# Side-chain swaps in a minibinder for a DUF4325 protein

The target is a DUF4325 domain-containing protein from Acidihalobacter ferrooxydans.

Target sequence: MKAGPLLRVSIMTTSSKTVFVSIKDLTEKFSTRAMGALVREKLLLDLSRHDKVVLDMGDIQMSPSFADECFGFLIVDLGLDTIRHRLSFVGADRQAKILLQHVMLRRSSNRSYAA

Starting binder sequence: SLLDLFFLDAAQIAEIVRDESSPEGLEAVKKLYERYEERYKRNGKGDRGFALFLQRLGEALAALEAERERERERERERE

Predicted structure:
Amino acid sequence: MKAGPLLRVSIMTTSSKTVFVSIKDLTEKFSTRAMGALVREKLLLDLSRHDKVVLDMGDIQMSPSFADECFGFLIVDLGLDTIRHRLSFVGADRQAKILLQHVMLRRSSNRSYAA
Amino acid sequence: SLLDLFFLDAAQIAEIVRDESSPEGLEAVKKLYERYEERYKRNGKGDRGFALFLQRLGEALAALEAERERERERERERE
Repeated sequence: MKAGPLLRVSIMTTSSKTVFVSIKDLTEKFSTRAMGALVREKLLLDLSRHDKVVLDMGDIQMSPSFADECFGFLIVDLGLDTIRHRLSFVGADRQAKILLQHVMLRRSSNRSYAA
Repeated sequence: SLLDLFFLDAAQIAEIVRDESSPEGLEAVKKLYERYEERYKRNGKGDRGFALFLQRLGEALAALEAERERERERERERE
């Protein structure tokens, strides 16, 4: 059975404990805090439904504000230990990896001082 | 080491698919490999870490496919 308009859903959907999600299916824009917050909410929903999310970053480039709002504040919301075990990335190029690590580790350091 | 904190290598991806016995997961990894192979061809000498990751992902995918084929063969033998 072929359903042309649903190909994206077939690639990303899994009934298992782990889901593979492409960031390009969550947003077309990677430049603003508002978009970062929307993607963060979608990731939180996926994390509520699955034990682990593997996020394919593709070859996209993110602004620092998008990355911080989406992923930095995901660390603030859930903590480093939760994210280390339940969210993983594939496909990010070197610059995207550096930015992701920076925003998440910076926020994990700040969170450790929050009492 | 810092890159290892959040980023999966090919063996870890294969382990997820194998442990969950997920046909959907295997198909997702096949499509990921195809997309990344195209990215490698476009970029030529790209990131050496990406090239190694792609090589290892291809090897892991071949192993997963071989395991599935052996499982199907065993099922046919039980007719």

All structures and outcomes here are a model's predictions, plausible but untested by experiment.

## Variant 1: L3->W and F6->L

With L3->W and F6->L in the binder's first helix, predicted affinity increases over the starting design. L3 lay against target Q101 and made a backbone hydrogen bond to it, whereas W3 spreads across target L80, M104 and L105. L6 gives up F6's contacts with target L80, I83, R84 and M104 but keeps its backbone pairing with target F89, and binder L2 settles against target L80 and R84.

The broad tryptophan ring may suit this hydrophobic patch, though neither swap is tested alone. Both carry forward into the running best.

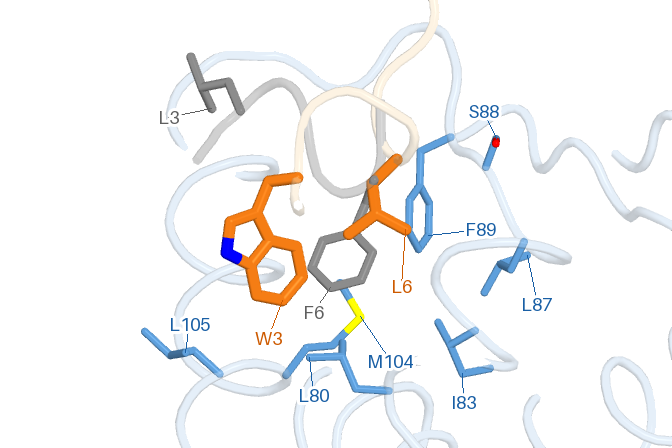
L3->W and F6->L near target L80, F89, M104 and L105, with old side chains gray, new ones orange and target residues blue. Dashes in these pictures mark polar contacts in a single prediction; the text follows the consensus of the predictions, so the two can differ.

## Variant 2: L32->Y and R35->K

The third-helix swaps L32->Y and R35->K come out far behind in the prediction. Binder L32 rested on target D56 and V90, while R35 only grazed target S22 and D56. The model cannot place this variant reliably, so its new contacts are unknown. A rigid tyrosine may crowd leucine's space, but the lysine could also be responsible.

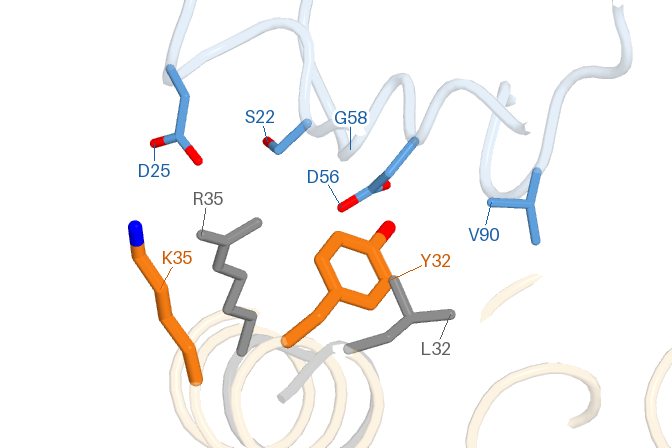
L32->Y and R35->K overlaid on the running best's pose, near target S22, D25, D56 and V90.

## Variant 3: V29->A

V29->A, also in the third helix, ranks much worse. Valine lay against F20 on a target strand, and alanine makes no lasting contact with the target. Binder L5 also loses its backbone hydrogen bond to target S88. Removing two methyl groups probably leaves a gap beside the aromatic ring, and it may loosen the binder's own core too.

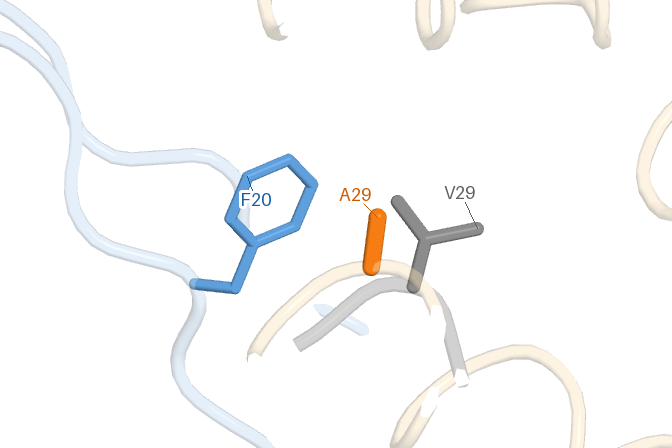
V29->A beside target F20.

## Variant 4: L6->V and E20->Q

Combining L6->V in the first helix with E20->Q in the second makes binding far less likely, by the model. Binder L6 paired with the backbone of target F89, and binder E20 lay along target K17 and T18, hydrogen bonding to T18. No dependable complex emerges. Valine's branching close to the backbone could disturb the pairing, or glutamine could be a poorer partner for T18.

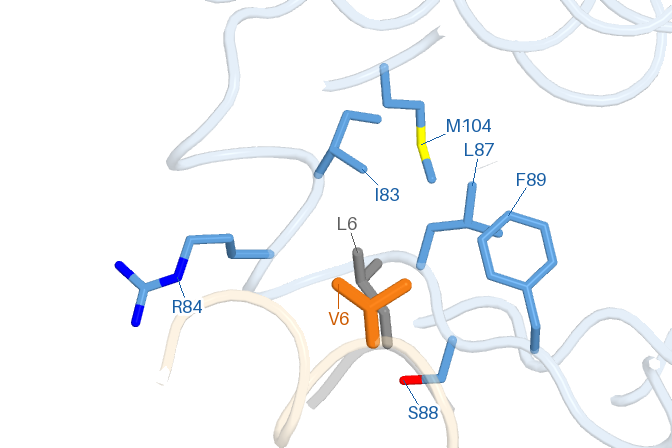
L6->V near target I83, S88, F89 and M104.

## Variant 5: N43->D

N43->D leaves predicted affinity about unchanged, and the running best stays. Asparagine, in the binder's third helix, only brushed D59 in a target loop. Aspartate puts a negative charge near that acidic residue with no evident penalty, perhaps because water screens charges at the rim of an interface.

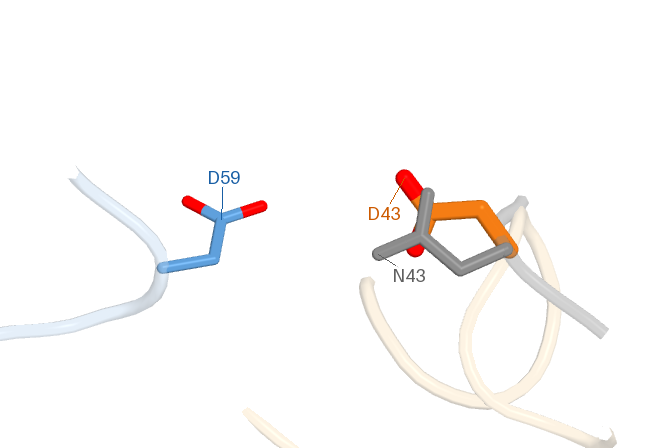
N43->D beside target D59.

## Variant 6: G25->A and R35->Q

The third-helix pair G25->A and R35->Q ranks level with the running best and is not kept. Binder position 25 skims target F20 with either residue, and Q35 skims target D56 much as arginine did. Binder L32 shifts from target V90 to F20, while binder I13 and V17 lose touch with F20. Neither swapped residue was closely engaged, which may explain the tolerance.

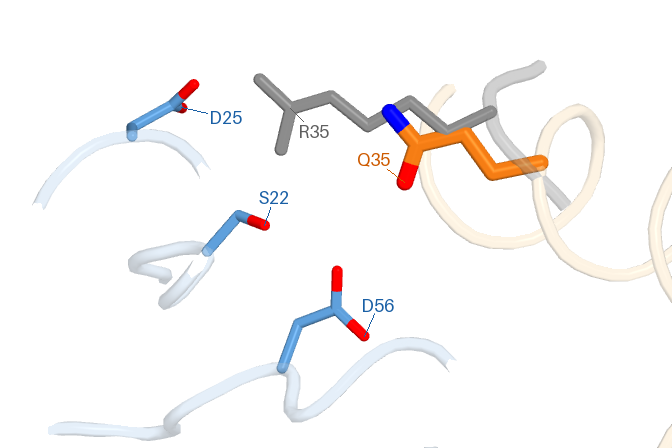
R35->Q near target S22, D25 and D56.

## Variant 7: I13->V

Predicted affinity decreases with I13->V in the second helix. Isoleucine spanned target F20 and V90, two hydrophobic strand residues, but valine reaches only F20. The side chains differ by a single carbon, and that extra length seems to be what lets the binder cover both.

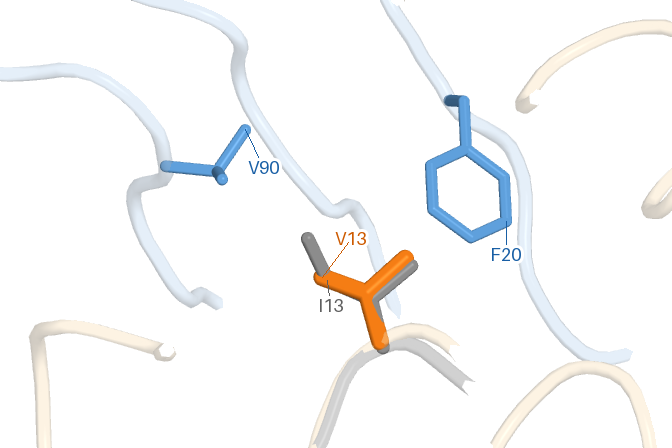
I13->V with target F20 and V90.

## Variant 8: Y36->Q and F53->Y

Together, Y36->Q and F53->Y are computed to be unfavorable. Binder Y36, in the third helix, lay over target D56, G58 and G91, hydrogen bonding to D56 and the backbone of G58. Of these, glutamine keeps only the bond to D56. In the fourth helix, F53 sat against target V90, which Y53 hardly reaches.

Glycines leave backbone exposed for a flat ring to cover, so losing Y36 is a plausible cost, although the added hydroxyl at 53 may contribute.

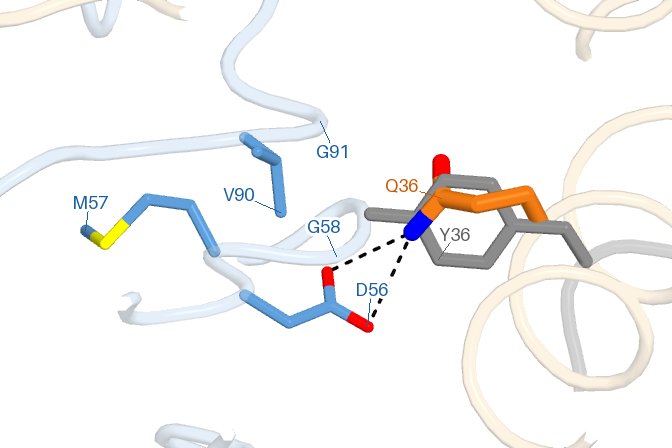
Y36->Q near target D56, G58, V90 and G91.

## Variant 9: E24->Q

E24->Q, in the binder's third helix, comes out behind in the prediction. Neither glutamate nor glutamine holds a consistent contact with the target, so the contacts do not explain the result.

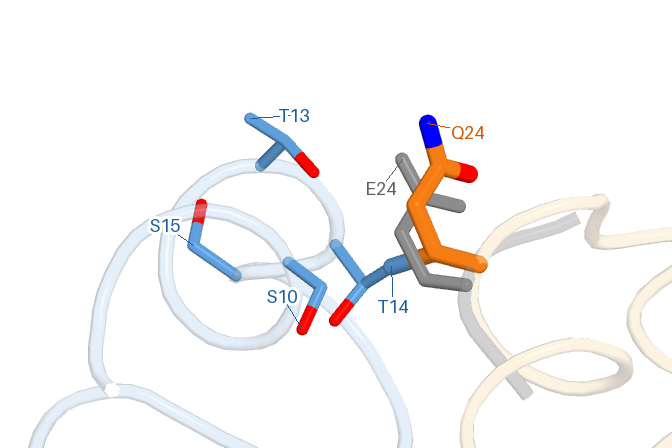
E24->Q with target S10, T13, T14 and S15.

## Variant 10: L2->M and I16->M

The variant carrying L2->M and I16->M ranks worse. In the first helix, M2 keeps leucine's contact with target L80 but loses R84. In the second, I16 touched target T18 and F20, whereas M16 leaves F20 and reaches target T18, K52 and V54. Flexible methionines may fit less snugly than the branched residues they replace, but the cost cannot be assigned to either one.

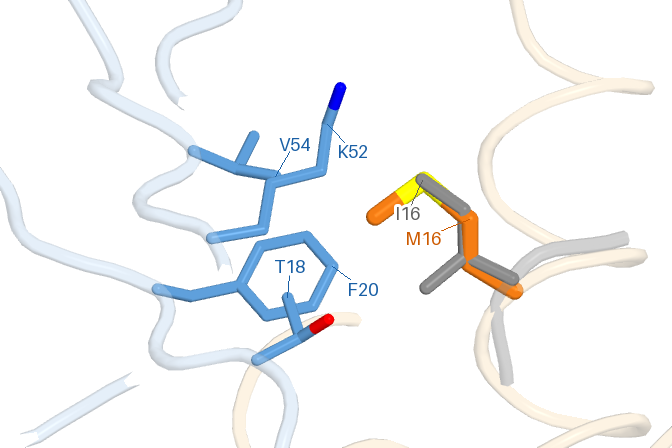
I16->M near target T18, F20, K52 and V54.

## Variant 11: R39->I

R39->I in the third helix is computed to be favorable. Arginine formed a salt bridge with target D59 but also sat near the positive charge of target K24. Isoleucine gives up the bridge and rests against the target loop at G58 and D59.

A compact nonpolar contact may be worth more here than an exposed ion pair. Relief of repulsion is a less certain explanation, since binder R42 now approaches target K24. This variant becomes the running best.

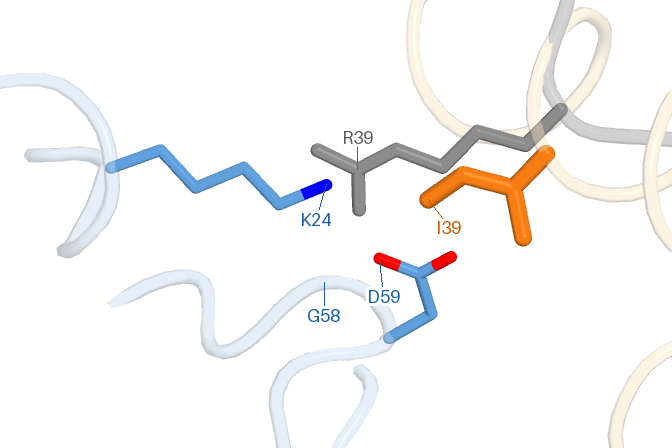
R39->I near target K24, G58 and D59.

## Variant 12: R35->L and I39->L

Predicted affinity decreases sharply with R35->L and I39->L. In the current running best, binder R35 is well engaged, with a hydrogen bond to target S22 and salt bridges to target D25 and D56. Leucine can make none of these, and at 39 it may fit target G58 and D59 differently from isoleucine. The variant's position on the target is uncertain, so both explanations are tentative.

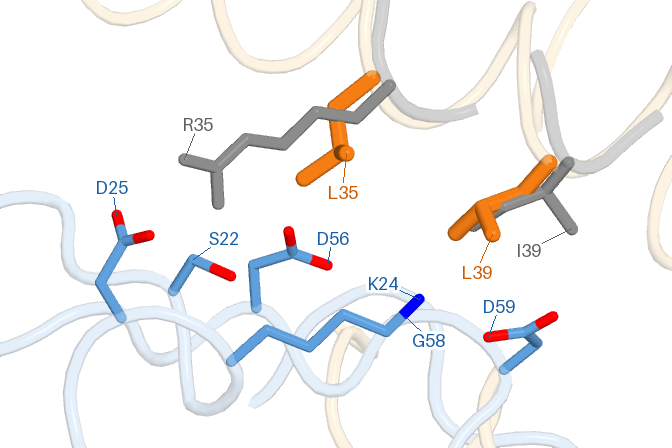
R35->L and I39->L overlaid on the running best's pose, near target S22, D25, D56, G58 and D59.

## Variant 13: L8->P

L8->P, in the loop after the first helix, ranks far worse. Leucine covered target V54, S88 and V90 and formed a backbone hydrogen bond with target F89. Proline touches only S88. It has no amide hydrogen to donate and restricts the backbone, which probably explains the lost pairing. Binder L5 and L6 find new contacts around target I83, R84 and H85, evidently too little to compensate.

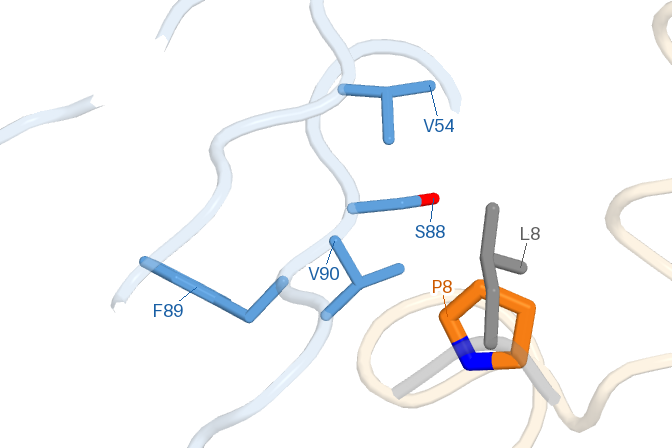
L8->P beside target V54, S88, F89 and V90.

## Variant 14: L8->P and E20->D

Pairing L8->P with E20->D leaves the binder much less likely to bind, by the model. Binder P8 again touches only target S88. The shorter D20 keeps a hydrogen bond to the backbone of target T18 but loses glutamate's other contacts with T18 and K17. Since proline alone already brings a large predicted loss, the cost of aspartate is unclear.

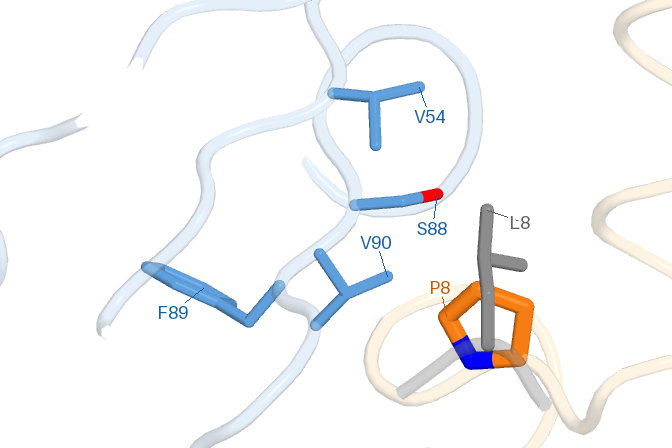
L8->P with target V54, S88, F89 and V90.

## Variant 15: L8->A and R35->E

L8->A with R35->E is computed to be strongly unfavorable. The model finds no convincing arrangement for the complex. Alanine can still donate a backbone hydrogen bond, but is probably too small to cover target V54 and V90 as leucine did. Glutamate would face acidic target D25 and D56, arginine's former partners. Either change could account for the result.

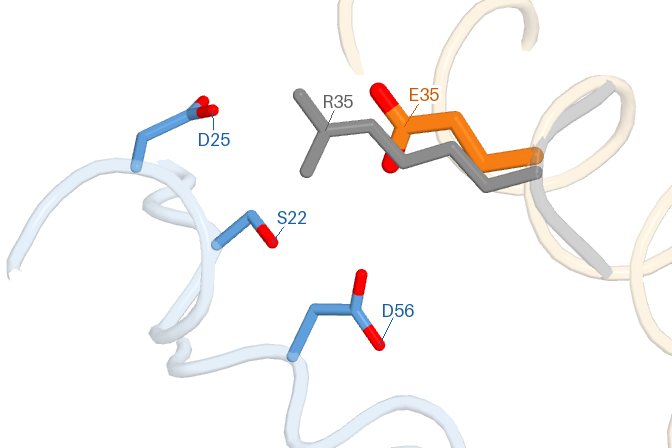
R35->E overlaid on the running best's pose, near target S22, D25 and D56.

## Variant 16: L32->F and R35->K

With L32->F and R35->K, the design falls far behind in the prediction. As in variant 2, an aromatic residue at 32 combined with lysine at 35 gives no trustworthy placement. Tyrosine's hydroxyl is therefore unlikely to be the whole problem there. Ring bulk beside target D56 and V90 remains a suspect, as does lysine, which keeps arginine's charge but lacks its forked hydrogen-bonding tip.

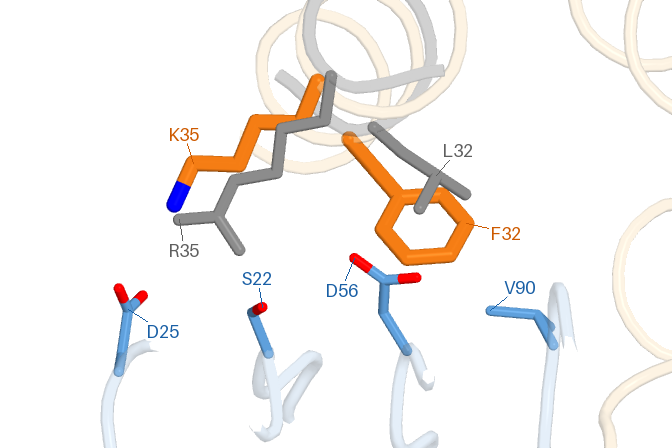
L32->F and R35->K overlaid on the running best's pose, near target S22, D25, D56 and V90.

## Variant 17: L5->D and D19->E

Predicted affinity increases with L5->D in the first helix and D19->E in the second. Leucine touched target R84 and made a backbone hydrogen bond to target S88, yet neither new residue holds a persistent target contact. Elsewhere, binder F50 comes to lie against target D59 and G91, and binder D47 approaches the like-charged target D93.

A small shift in how the binder sits may help, but the local contacts do not explain the gain. Both swaps join the running best.

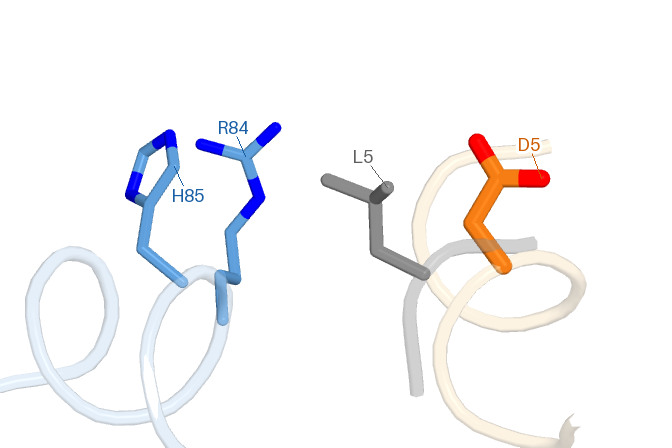
L5->D near target R84 and H85.

## Variant 18: L8->P and E20->D

On this updated background, L8->P with E20->D ranks much worse. Binder P8 touches target S88 and V90 but lacks leucine's contact with V54 and its backbone bond to F89. Binder D20 retains only the bond to the backbone of target T18. Binder D5 gains a salt bridge to target R84, while binder F50 loses target D59 and G91. The missing F89 pairing is common to every proline variant, suggesting that it matters.

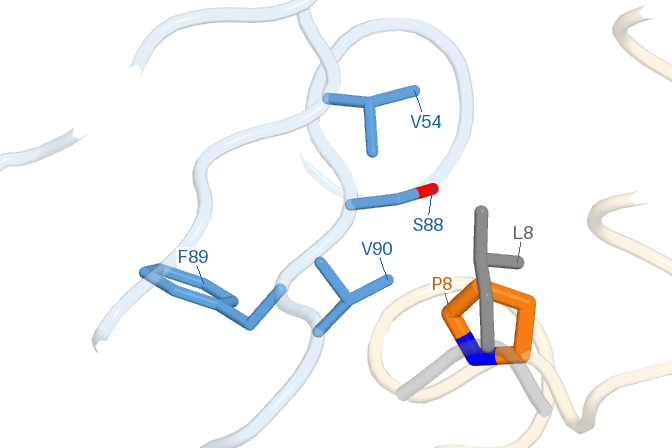
L8->P near target V54, S88, F89 and V90.

## The final design

The best design overall is variant 17, which carries L3->W, L5->D, F6->L, D19->E and R39->I. It ranks far better than the start, and the model is confident in its interface.

Final binder sequence: SLWDDLFLDAAQIAEIVREESSPEGLEAVKKLYERYEEIYKRNGKGDRGFALFLQRLGEALAALEAERERERERERERE

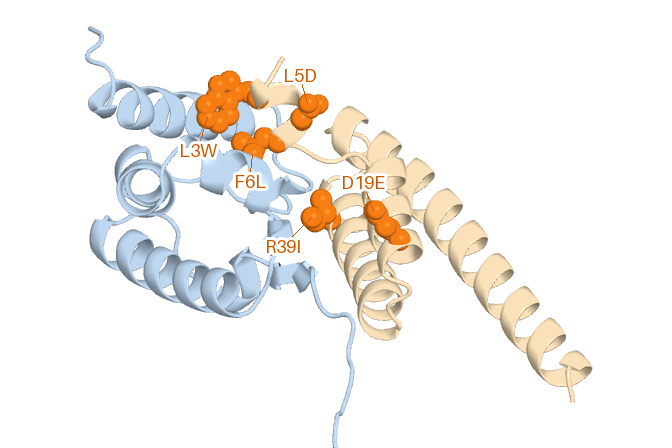
The final complex, with the target pale blue, the binder pale orange and side chains that differ from the start as orange spheres.

## What this target wants from a binder

The predictions favor a binder that pairs its backbone with target F89 through positions 6 and 8 and surrounds that pairing with hydrophobic side chains. Binder L8 covers target V54 and V90. W3, introduced together with L6, covers target L80, M104 and L105, and the unvaried F7 lies against target F89 and L100. Around target F20 and V90, the model prefers I13 and V29 to smaller residues, although V29's direct contact does not persist in the final complex.

On the polar side, the favored design has E20 at target T18, R35 at target S22 and D25, and Y36 across target D56, G58 and G91. Support for these comes from contacts and paired swaps, and glutamine at 35 is tolerated in an earlier design where arginine is little engaged. At 39, isoleucine against target G58 and D59 is preferred to arginine despite the lost salt bridge.

The clearest things to avoid, by the model, are proline at 8, shorter side chains at 13 and 29, and glutamine at 24. Aromatic residues at 32 combined with lysine at 35 are also disfavored, as are the variants with leucine or glutamate at 35, though those swaps are never isolated.